The target is the phosphocarrier protein HPr from Xenorhabdus, with the sequence: MIEYSVVVTAPSGLHTRPSAQLCNLAKTYNGTIEIISGDKSANLKSMFKIISMGIKSGMEVTIRVEGENEEEMAQSVVELIRNIKE

The starting binder is a nanobody, numbered sequentially along its chain: QLQLQESGPGLVKPSETLSLTCTVSGGSISGNFGLWSWIRQPPGKGLEWIGHILYPGYTIYNPSLENRVTISVDTSKNQFSLKLSSVTAADTAVYYCARLRINRNGERSYAYRGQGTLVTVSS

Structure prediction before any mutation:
């Protein structure tokens, strides 16, 4: 199990389209991926649950990954979050 | 151990498309969820990232280049490629392919990269 933290730079936070990008990437992974913000967490494979976390621009989130190639997957998710433009 | 090697033309005419290929050995592009990157260093300047690709085809591009750049992967050859369209003299640089690593503090590292190839844009 590995955790990486990242600040959300998407101007509108993790709304519909950023959440869809993350979900689509996460669904390619056979292991477990979670996004954590404060006391809330969501399965990154569930777009609706990500949106309902209410993550805003400037918030720091933690990506938790467990499985094969967990470090690589965590790094890829973090880089995607850092580069979302919407 | 992982090795990356750039190949492609060293001279490209203005307004044409720069096209490079990176051959990866000692590791597989498919199935490891890594970020495979193109970066460049213009003469006398620092490294500039161009973009990343994650198998099976997710791409992340530098906003300053995104309208001109395409990165693709060929898993059967274990290669990934860069196309940069409508080049000018400003695109003259040493181009590297790399395996991107992200430190726990979010810093990008391109330590795993090829030797680089100079591409000159000139008529």
């Amino acid at each position: 199990m590995i955790e990486y933290s990242v600040v959300v730079t998407a101007p509108s936070g993790l709304h519909t389209r950023p959440s869809a990008q993350l979900c689509n990437l996460a669904k390619t992974y056979n292991g477990t991926i979670e996004i954590i913000s404060g006391d809330k967490s969501a399965n990154l494979k569930s777009m609706f649950k990500i949106i309902s976390m209410g993550i805003k621009s400037g918030m720091e989130v933690t990506i938790r990954v467990e499985g094969e190639n967990e470090e690589e997957m965590a790094q890829s998710v973090v880089e995607l979050i850092r580069n979302i433009k919407e | 151990q992982l090795q990356l090697q750039e190949s492609g033309p060293g001279l490209v005419k203005p307004s044409e498309t720069l096209s490079l290929t990176c051959t990866v050995s000692g590791g597989s592009i498919s199935g490891n969820f890594g970020l495979w990157s193109w970066i460049r260093q213009p003469p006398g300047k620092g490294l500039e990232w161009i973009g990343h690709i994650l198998y099976p085809g997710y791409t992340i591009y530098n906003p300053s280049l995104e309208n001109r750049v395409t990165i693709s992967v060929d898993t059967s050859k274990n290669q990934f490629s860069l196309k940069l369209s409508s080049v000018t003299a400003a695109d003259t640089a040493v181009y590297y392919c790399a395996r991107l690593r992200i430190n726990r503090n979010g810093e990008r590292s391109y330590a795993y990269r090829g030797q680089g190839t100079l591409v000159t844009v000139s008529s």

All structures and effects on binding described here come from computation rather than experiment.

Introducing H52N into the binder is predicted to leave its affinity for the target about the same. His52, in CDR2, hydrogen-bonds to the target's helical Glu79 and rests against it. Asparagine preserves the bond without the packing, which suggests that the ring is dispensable. The starting design remains the template, the best design so far, from which each mutant is made.

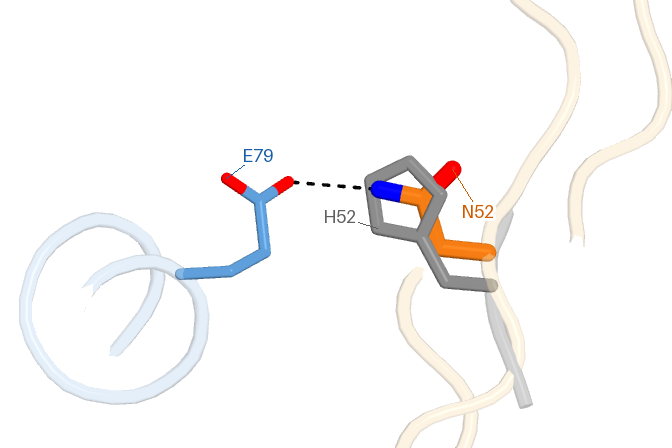
H52N beside the target's Glu79, with the old side chain in gray, the new one in orange and the target in blue. Here and below, any dashes link polar atoms that lie close in one sampled model; the discussion ignores those that don't recur across predictions.

The CDR3 substitution R101Q is computed to be affinity-neutral. Arg101 forms salt bridges with the target's Glu71 and Glu72, whereas glutamine only grazes its Gln75. These charge pairs may contribute little overall, as is common where water competes for them.

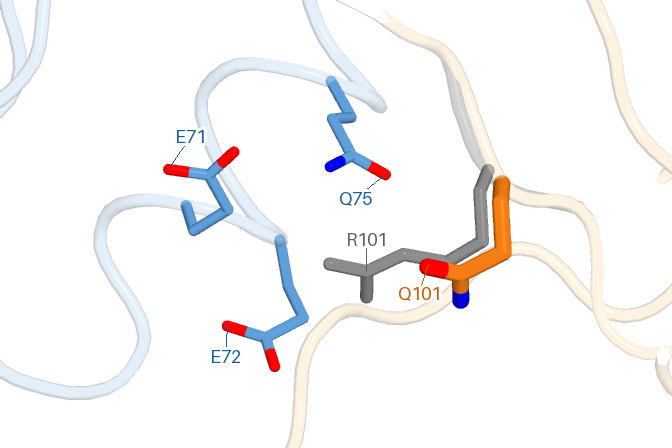
R101Q with the target's Glu71, Glu72 and Gln75.

When R101N/I102V is applied, binding is expected to persist largely unchanged. Asn101 exchanges the salt bridges for a hydrogen bond to the target's Gln75. Next to it in CDR3, Val102 retains isoleucine's backbone hydrogen bond and packing with that glutamine, but no longer reaches the target's Glu79.

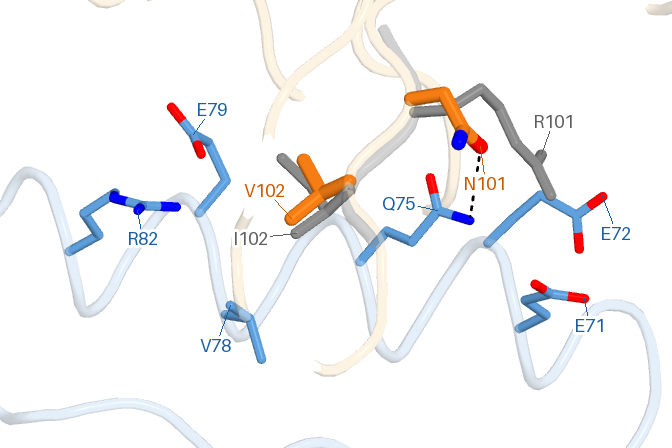
R101N/I102V facing the target's Glu71, Glu72, Gln75 and Glu79.

The next mutant, L35F, is predicted to hurt binding. Leu35, in CDR1, lies against the target's helix at Ser76 and Glu79. With phenylalanine the complex cannot be modelled reliably, so crowding by the larger, rigid ring is only a possible explanation.

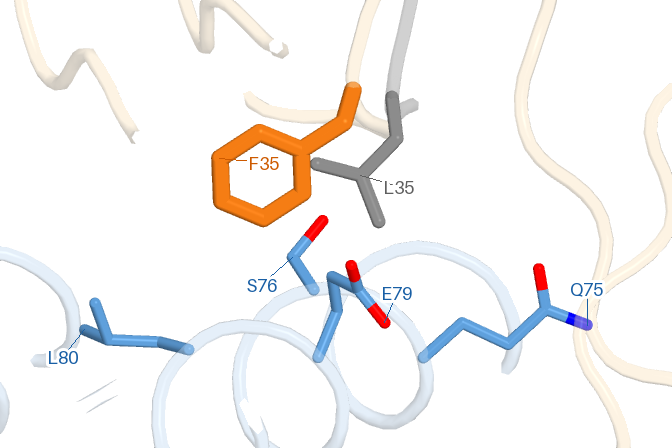
L35F near the target's Gln75, Ser76, Glu79 and Leu80.

N32S/F33Y makes the nanobody bind better in the model, and this mutant becomes the template. In CDR1, Ser32 is as loosely engaged with the target's Asn69 and Glu72 as asparagine was. Tyr33 preserves the packing against the target's Tyr29 and Met73 and the backbone hydrogen bond to its Ser76, while replacing packing on its Thr28 with a hydrogen bond to that residue's backbone. Because the substitutions arrive together, neither can be credited alone.

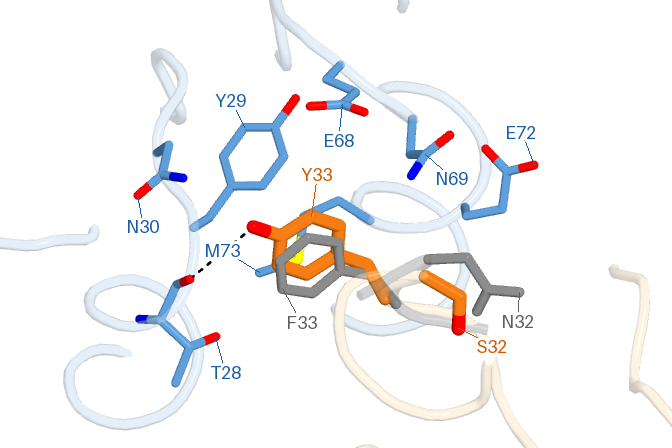
N32S/F33Y with the target's Thr28, Tyr29, Asn69, Glu72 and Met73.

Introducing R99S/R108Y lowers predicted affinity. These CDR3 arginines form salt bridges with the target's Glu72 and Glu79, respectively. Ser99 makes no lasting contact, while Tyr108 packs against and hydrogen-bonds to the target's Glu79. Neutral side chains appear to be a poor exchange for positive charge on this acidic helix.

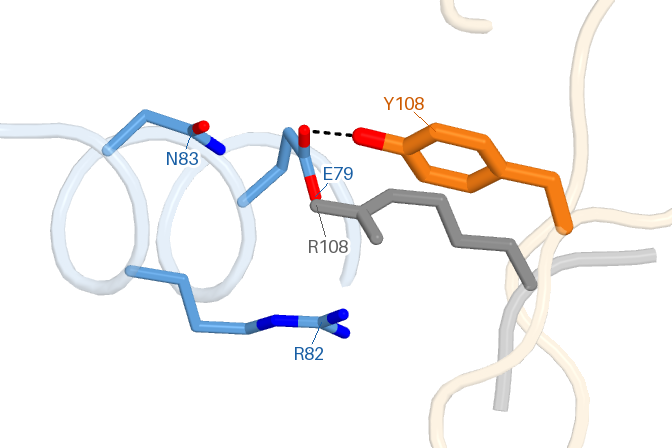
R108Y beside the target's Glu79, Arg82 and Asn83.

At the same positions, R99T/R108Q is computed to be strongly affinity-reducing. Neither threonine nor glutamine can reproduce the salt bridges, and no dependable binding mode emerges. The result again suggests that at least one of these arginines matters, without identifying which.

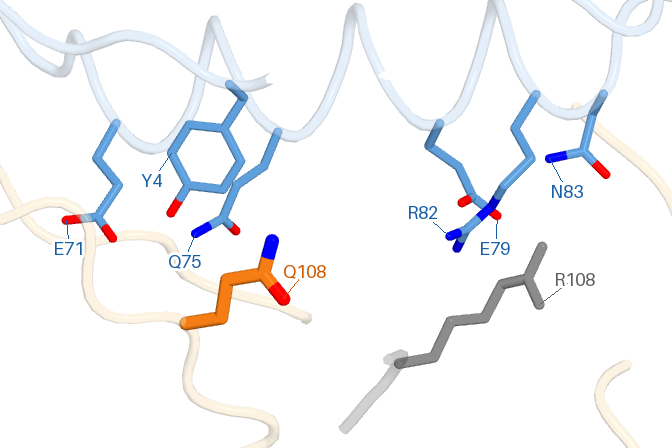
R108Q, with the mutant laid onto the template's pose, near the target's Glu79, Arg82 and Asn83.

When Y33N/Y58R is applied, binding is expected to stay about as strong, although the nanobody shifts on the target. Asn33 loses the aromatic residue's contacts, and in CDR2, Arg58 merely brushes the target's Thr28 where tyrosine had rested on its Gln21. The binder's Leu35 leaves the target's Ser76 and Glu79, while framework Trp49 meets the target's Glu79 and Asn83. This rearrangement may compensate for the losses, so the result says little about either ring in the original orientation. The template is retained.

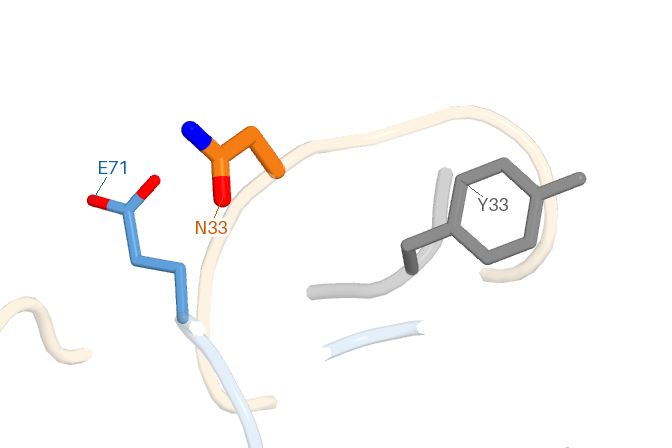
Y33N, with the old binder laid onto the new pose, near the target's Glu71.

The combination Y58R/R101H is predicted to impair binding. Here Arg58 hydrogen-bonds to the target's Gln21 and packs against both it and the target's Leu80. His101 bonds to the target's Gln75, which Arg101 scarcely reaches in this template, but the binder's Ile102 loses its backbone bond to the same residue. That loss or the removal of the tyrosine ring may outweigh the new contacts.

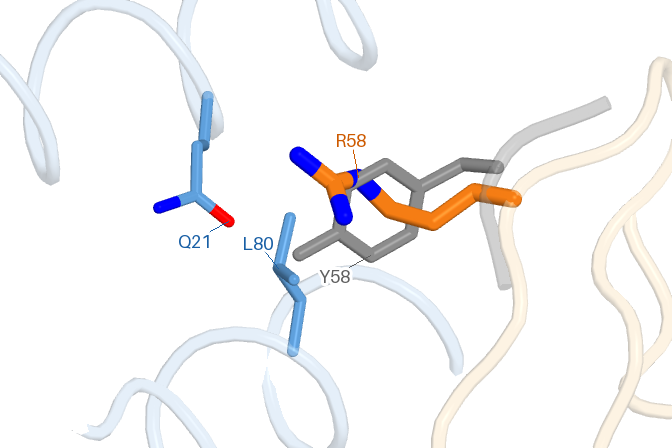
Y58R with the target's Gln21 and Leu80.

L35T/H52L makes the nanobody bind worse in the model. The shorter Thr35 gives up most of leucine's contact with the target's Ser76 and Glu79, and Leu52 touches that glutamate but cannot hydrogen-bond to it as histidine did. Poorer packing, a nonpolar group beside a carboxylate, or both could be responsible.

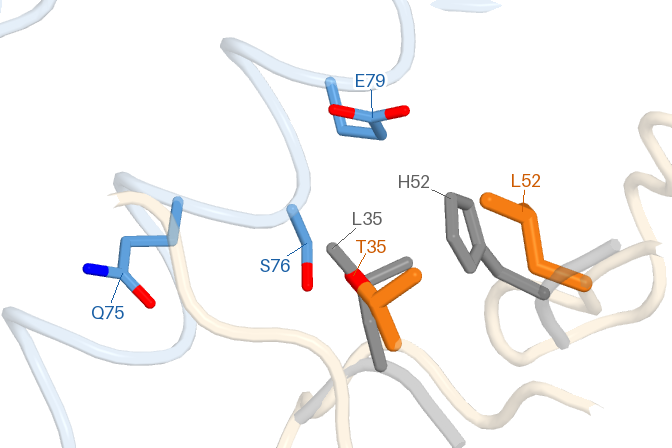
L35T/H52L facing the target's Gln75, Ser76 and Glu79.

Introducing R104Y into CDR3 reduces the computed affinity. Arg104 lies against Tyr4 on a strand of the target, whereas the new tyrosine finds no stable partner. Arginine's long, flexible side chain and flat guanidinium group are probably better suited to reaching this ring.

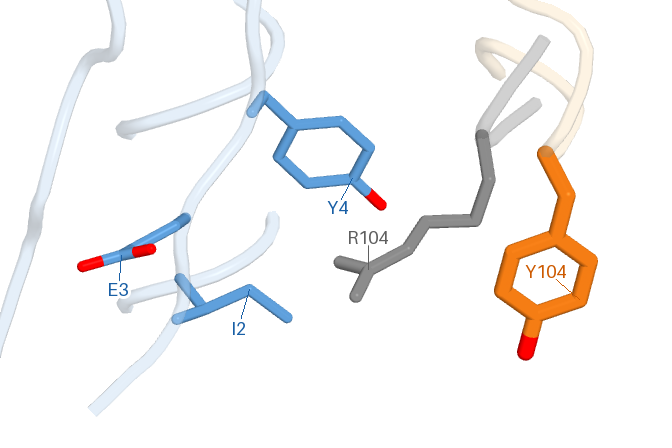
R104Y near the target's Ile2, Glu3 and Tyr4.

I102Q is predicted to be affinity-reducing. Glutamine keeps the backbone hydrogen bond to the target's Gln75 but loses isoleucine's packing against its Gln75 and Glu79. Nearby, the binder's Leu100 parts from the target's Glu79, and the binder's Gly106 loses its backbone bond to the target's Arg82. Since valine was tolerated alongside R101N, a branched, nonpolar residue here may help seat CDR3 on the helix.

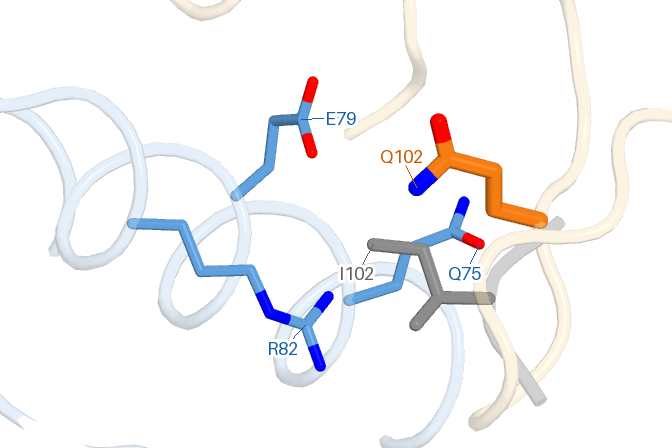
I102Q with the target's Gln75, Glu79 and Arg82.

When Y33F/N103T is applied, binding is expected to strengthen, and the mutant becomes the template. The restored Phe33 packs against the target's Thr28 instead of bonding to its backbone, and keeps its other contacts. Thr103, in CDR3, only skims the target's Tyr4, as asparagine did, so the contacts do not explain the gain. The template now differs from the start only by N32S/N103T, showing that the tyrosine hydroxyl is not required for a predicted improvement.

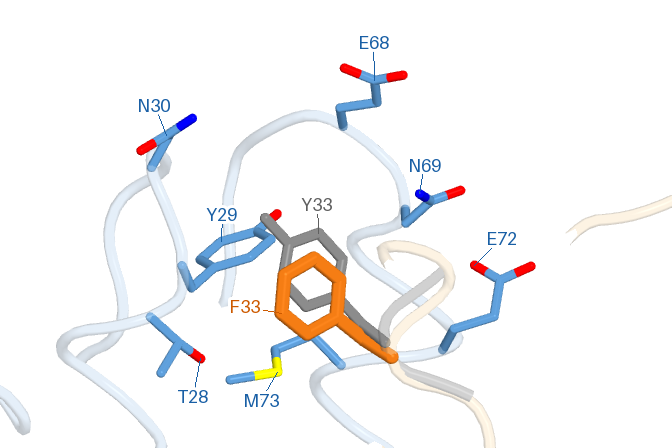
Y33F among the target's Thr28, Tyr29 and Met73.

The next substitution, R108L, is predicted to hurt binding severely. Arg108 packs against the target's Glu79 and forms a salt bridge with it, and with leucine the nanobody cannot be placed with confidence. Changed alone, this position proves important in the model, presumably because attraction to the glutamate outweighs repulsion from the target's nearby Arg82.

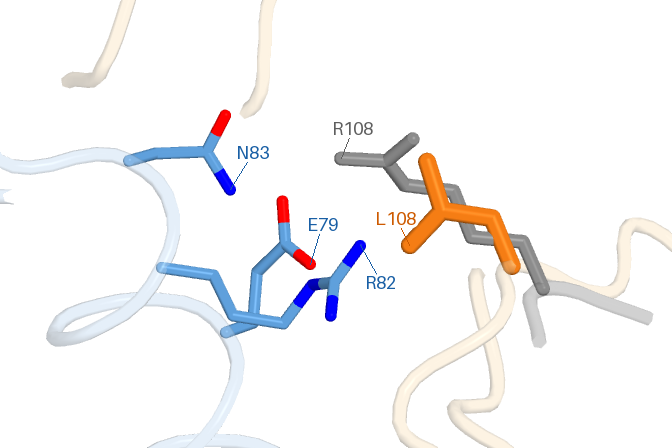
R108L beside the target's Glu79, Arg82 and Asn83.

L35Y/R108H makes the modelled binding far worse and leaves the geometry of the complex uncertain. A bulky ring replaces the leucine that fits against the target's Ser76 and Glu79, and a shorter, mostly uncharged histidine replaces the arginine paired with that glutamate. Earlier mutants make either a plausible cause.

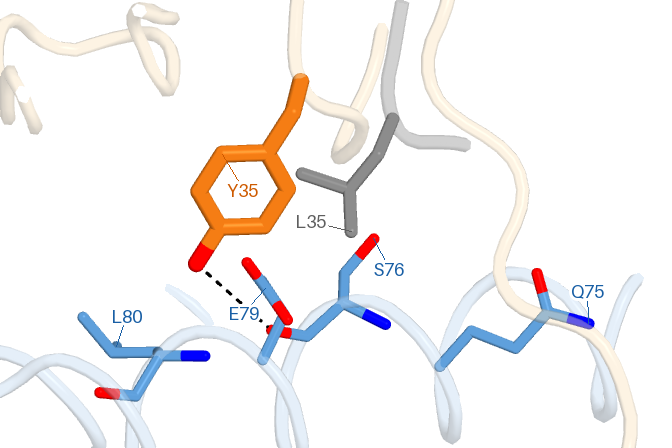
L35Y near the target's Gln75, Ser76, Glu79 and Leu80.

Introducing I60V into CDR2 sharply lowers predicted affinity. Ile60 rests against the target's Glu79 and Asn83, while the valine mutant yields no reliable structure of the complex. Isoleucine's extra reach may matter, but the contacts do not account for so large an effect from one carbon.

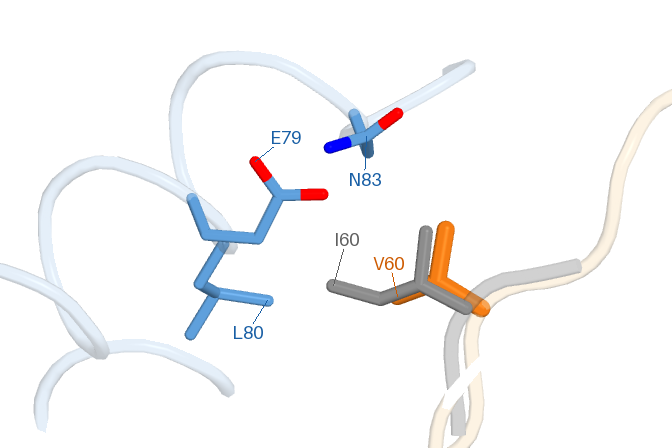
I60V with the target's Glu79, Leu80 and Asn83.

G34A is computed to be affinity-enhancing and is carried into the template. Gly34, in CDR1, makes only marginal contact with the target's Glu72 and Ser76, whereas alanine packs against that glutamate. The methyl group probably fills a small gap and may also stiffen the loop. The gain comes even though the binder's His52 loses its hydrogen bond to the target's Glu79.

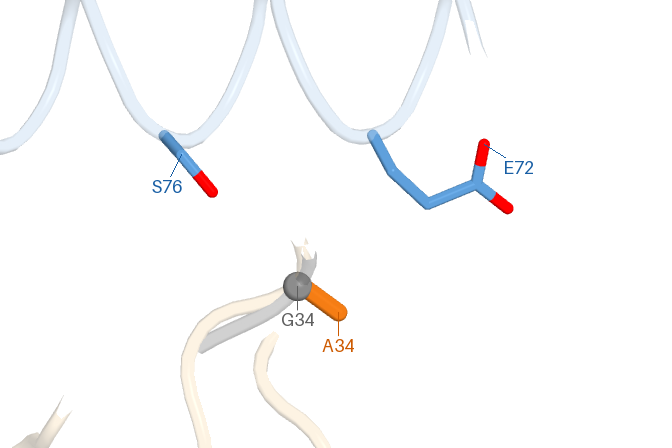
G34A facing the target's Glu72 and Ser76.

When Y58R is applied alone, binding is expected to weaken greatly. In this template Tyr58 lies against the target's Gln21 and Leu25 and hydrogen-bonds to the backbone of the latter; arginine offers only a hydrogen bond to the glutamine. The binder's Ala34 and Ile60 also lose packing, although its His52 regains contact with the target's Glu79. The ring seems to support this binding orientation, since the only mutant to tolerate Arg58 also carried Y33N and sat differently.

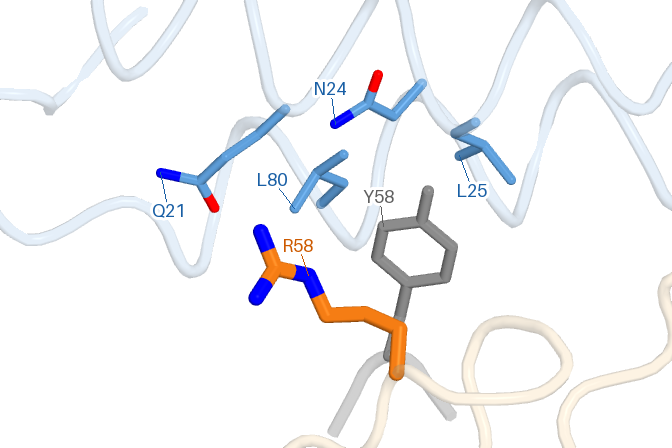
Y58R among the target's Gln21, Asn24, Leu25 and Leu80.

H52R makes little difference to predicted binding and is not adopted. His52 now hardly meets the target's Glu79, whereas arginine packs against it and forms a salt bridge. Meanwhile, the binder's Ala34 separates from the target's Glu72, and the binder's Ile60 from the target's Glu79 and Leu80, which may cancel the benefit.

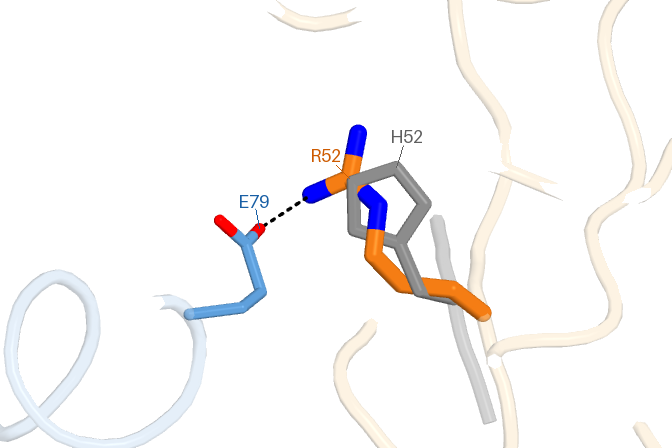
H52R beside the target's Glu79.

The best design overall carries N32S/G34A/N103T, has a confidently modelled interface, and is predicted to bind far better than the starting nanobody. Its sequence is: QLQLQESGPGLVKPSETLSLTCTVSGGSISGSFALWSWIRQPPGKGLEWIGHILYPGYTIYNPSLENRVTISVDTSKNQFSLKLSSVTAADTAVYYCARLRITRNGERSYAYRGQGTLVTVSS

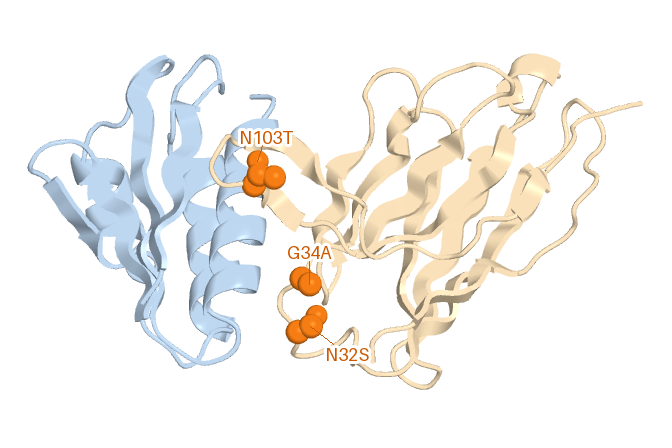
The final complex, with the target in pale blue, the binder in pale orange and the side chains of N32S/G34A/N103T as orange spheres.

Taken together, the predictions favor a binder that covers the target's acidic helical face, from Glu71 to Asn83, with closely fitted nonpolar side chains and well-placed positive charge. The binder's Arg108, paired with the target's Glu79, is the charge with the clearest support. Its Arg99, paired with the target's Glu72, is prudent to retain, though never changed alone. Around these, the binder is best served by leucine at 35, isoleucine at 60, a branched aliphatic residue at 102 and alanine at 34, the only individually isolated gain. Toward the edges, the preferred arrangement sets an aromatic residue at 33 against the target's Tyr29 and Met73, Tyr58 against the target's Gln21 and Leu25, and Arg104 against the target's Tyr4.

The binder's Ser32 and Thr103 are favored as a pair, for reasons the contacts leave open, while its positions 52 and 101 accept some other polar residues, so not every salt bridge adds predicted affinity. The changes to avoid in the binder are removing the charge at 108, placing a ring at 35 or 104, shortening Ile60, making position 102 polar, and exchanging Tyr58 alone for arginine.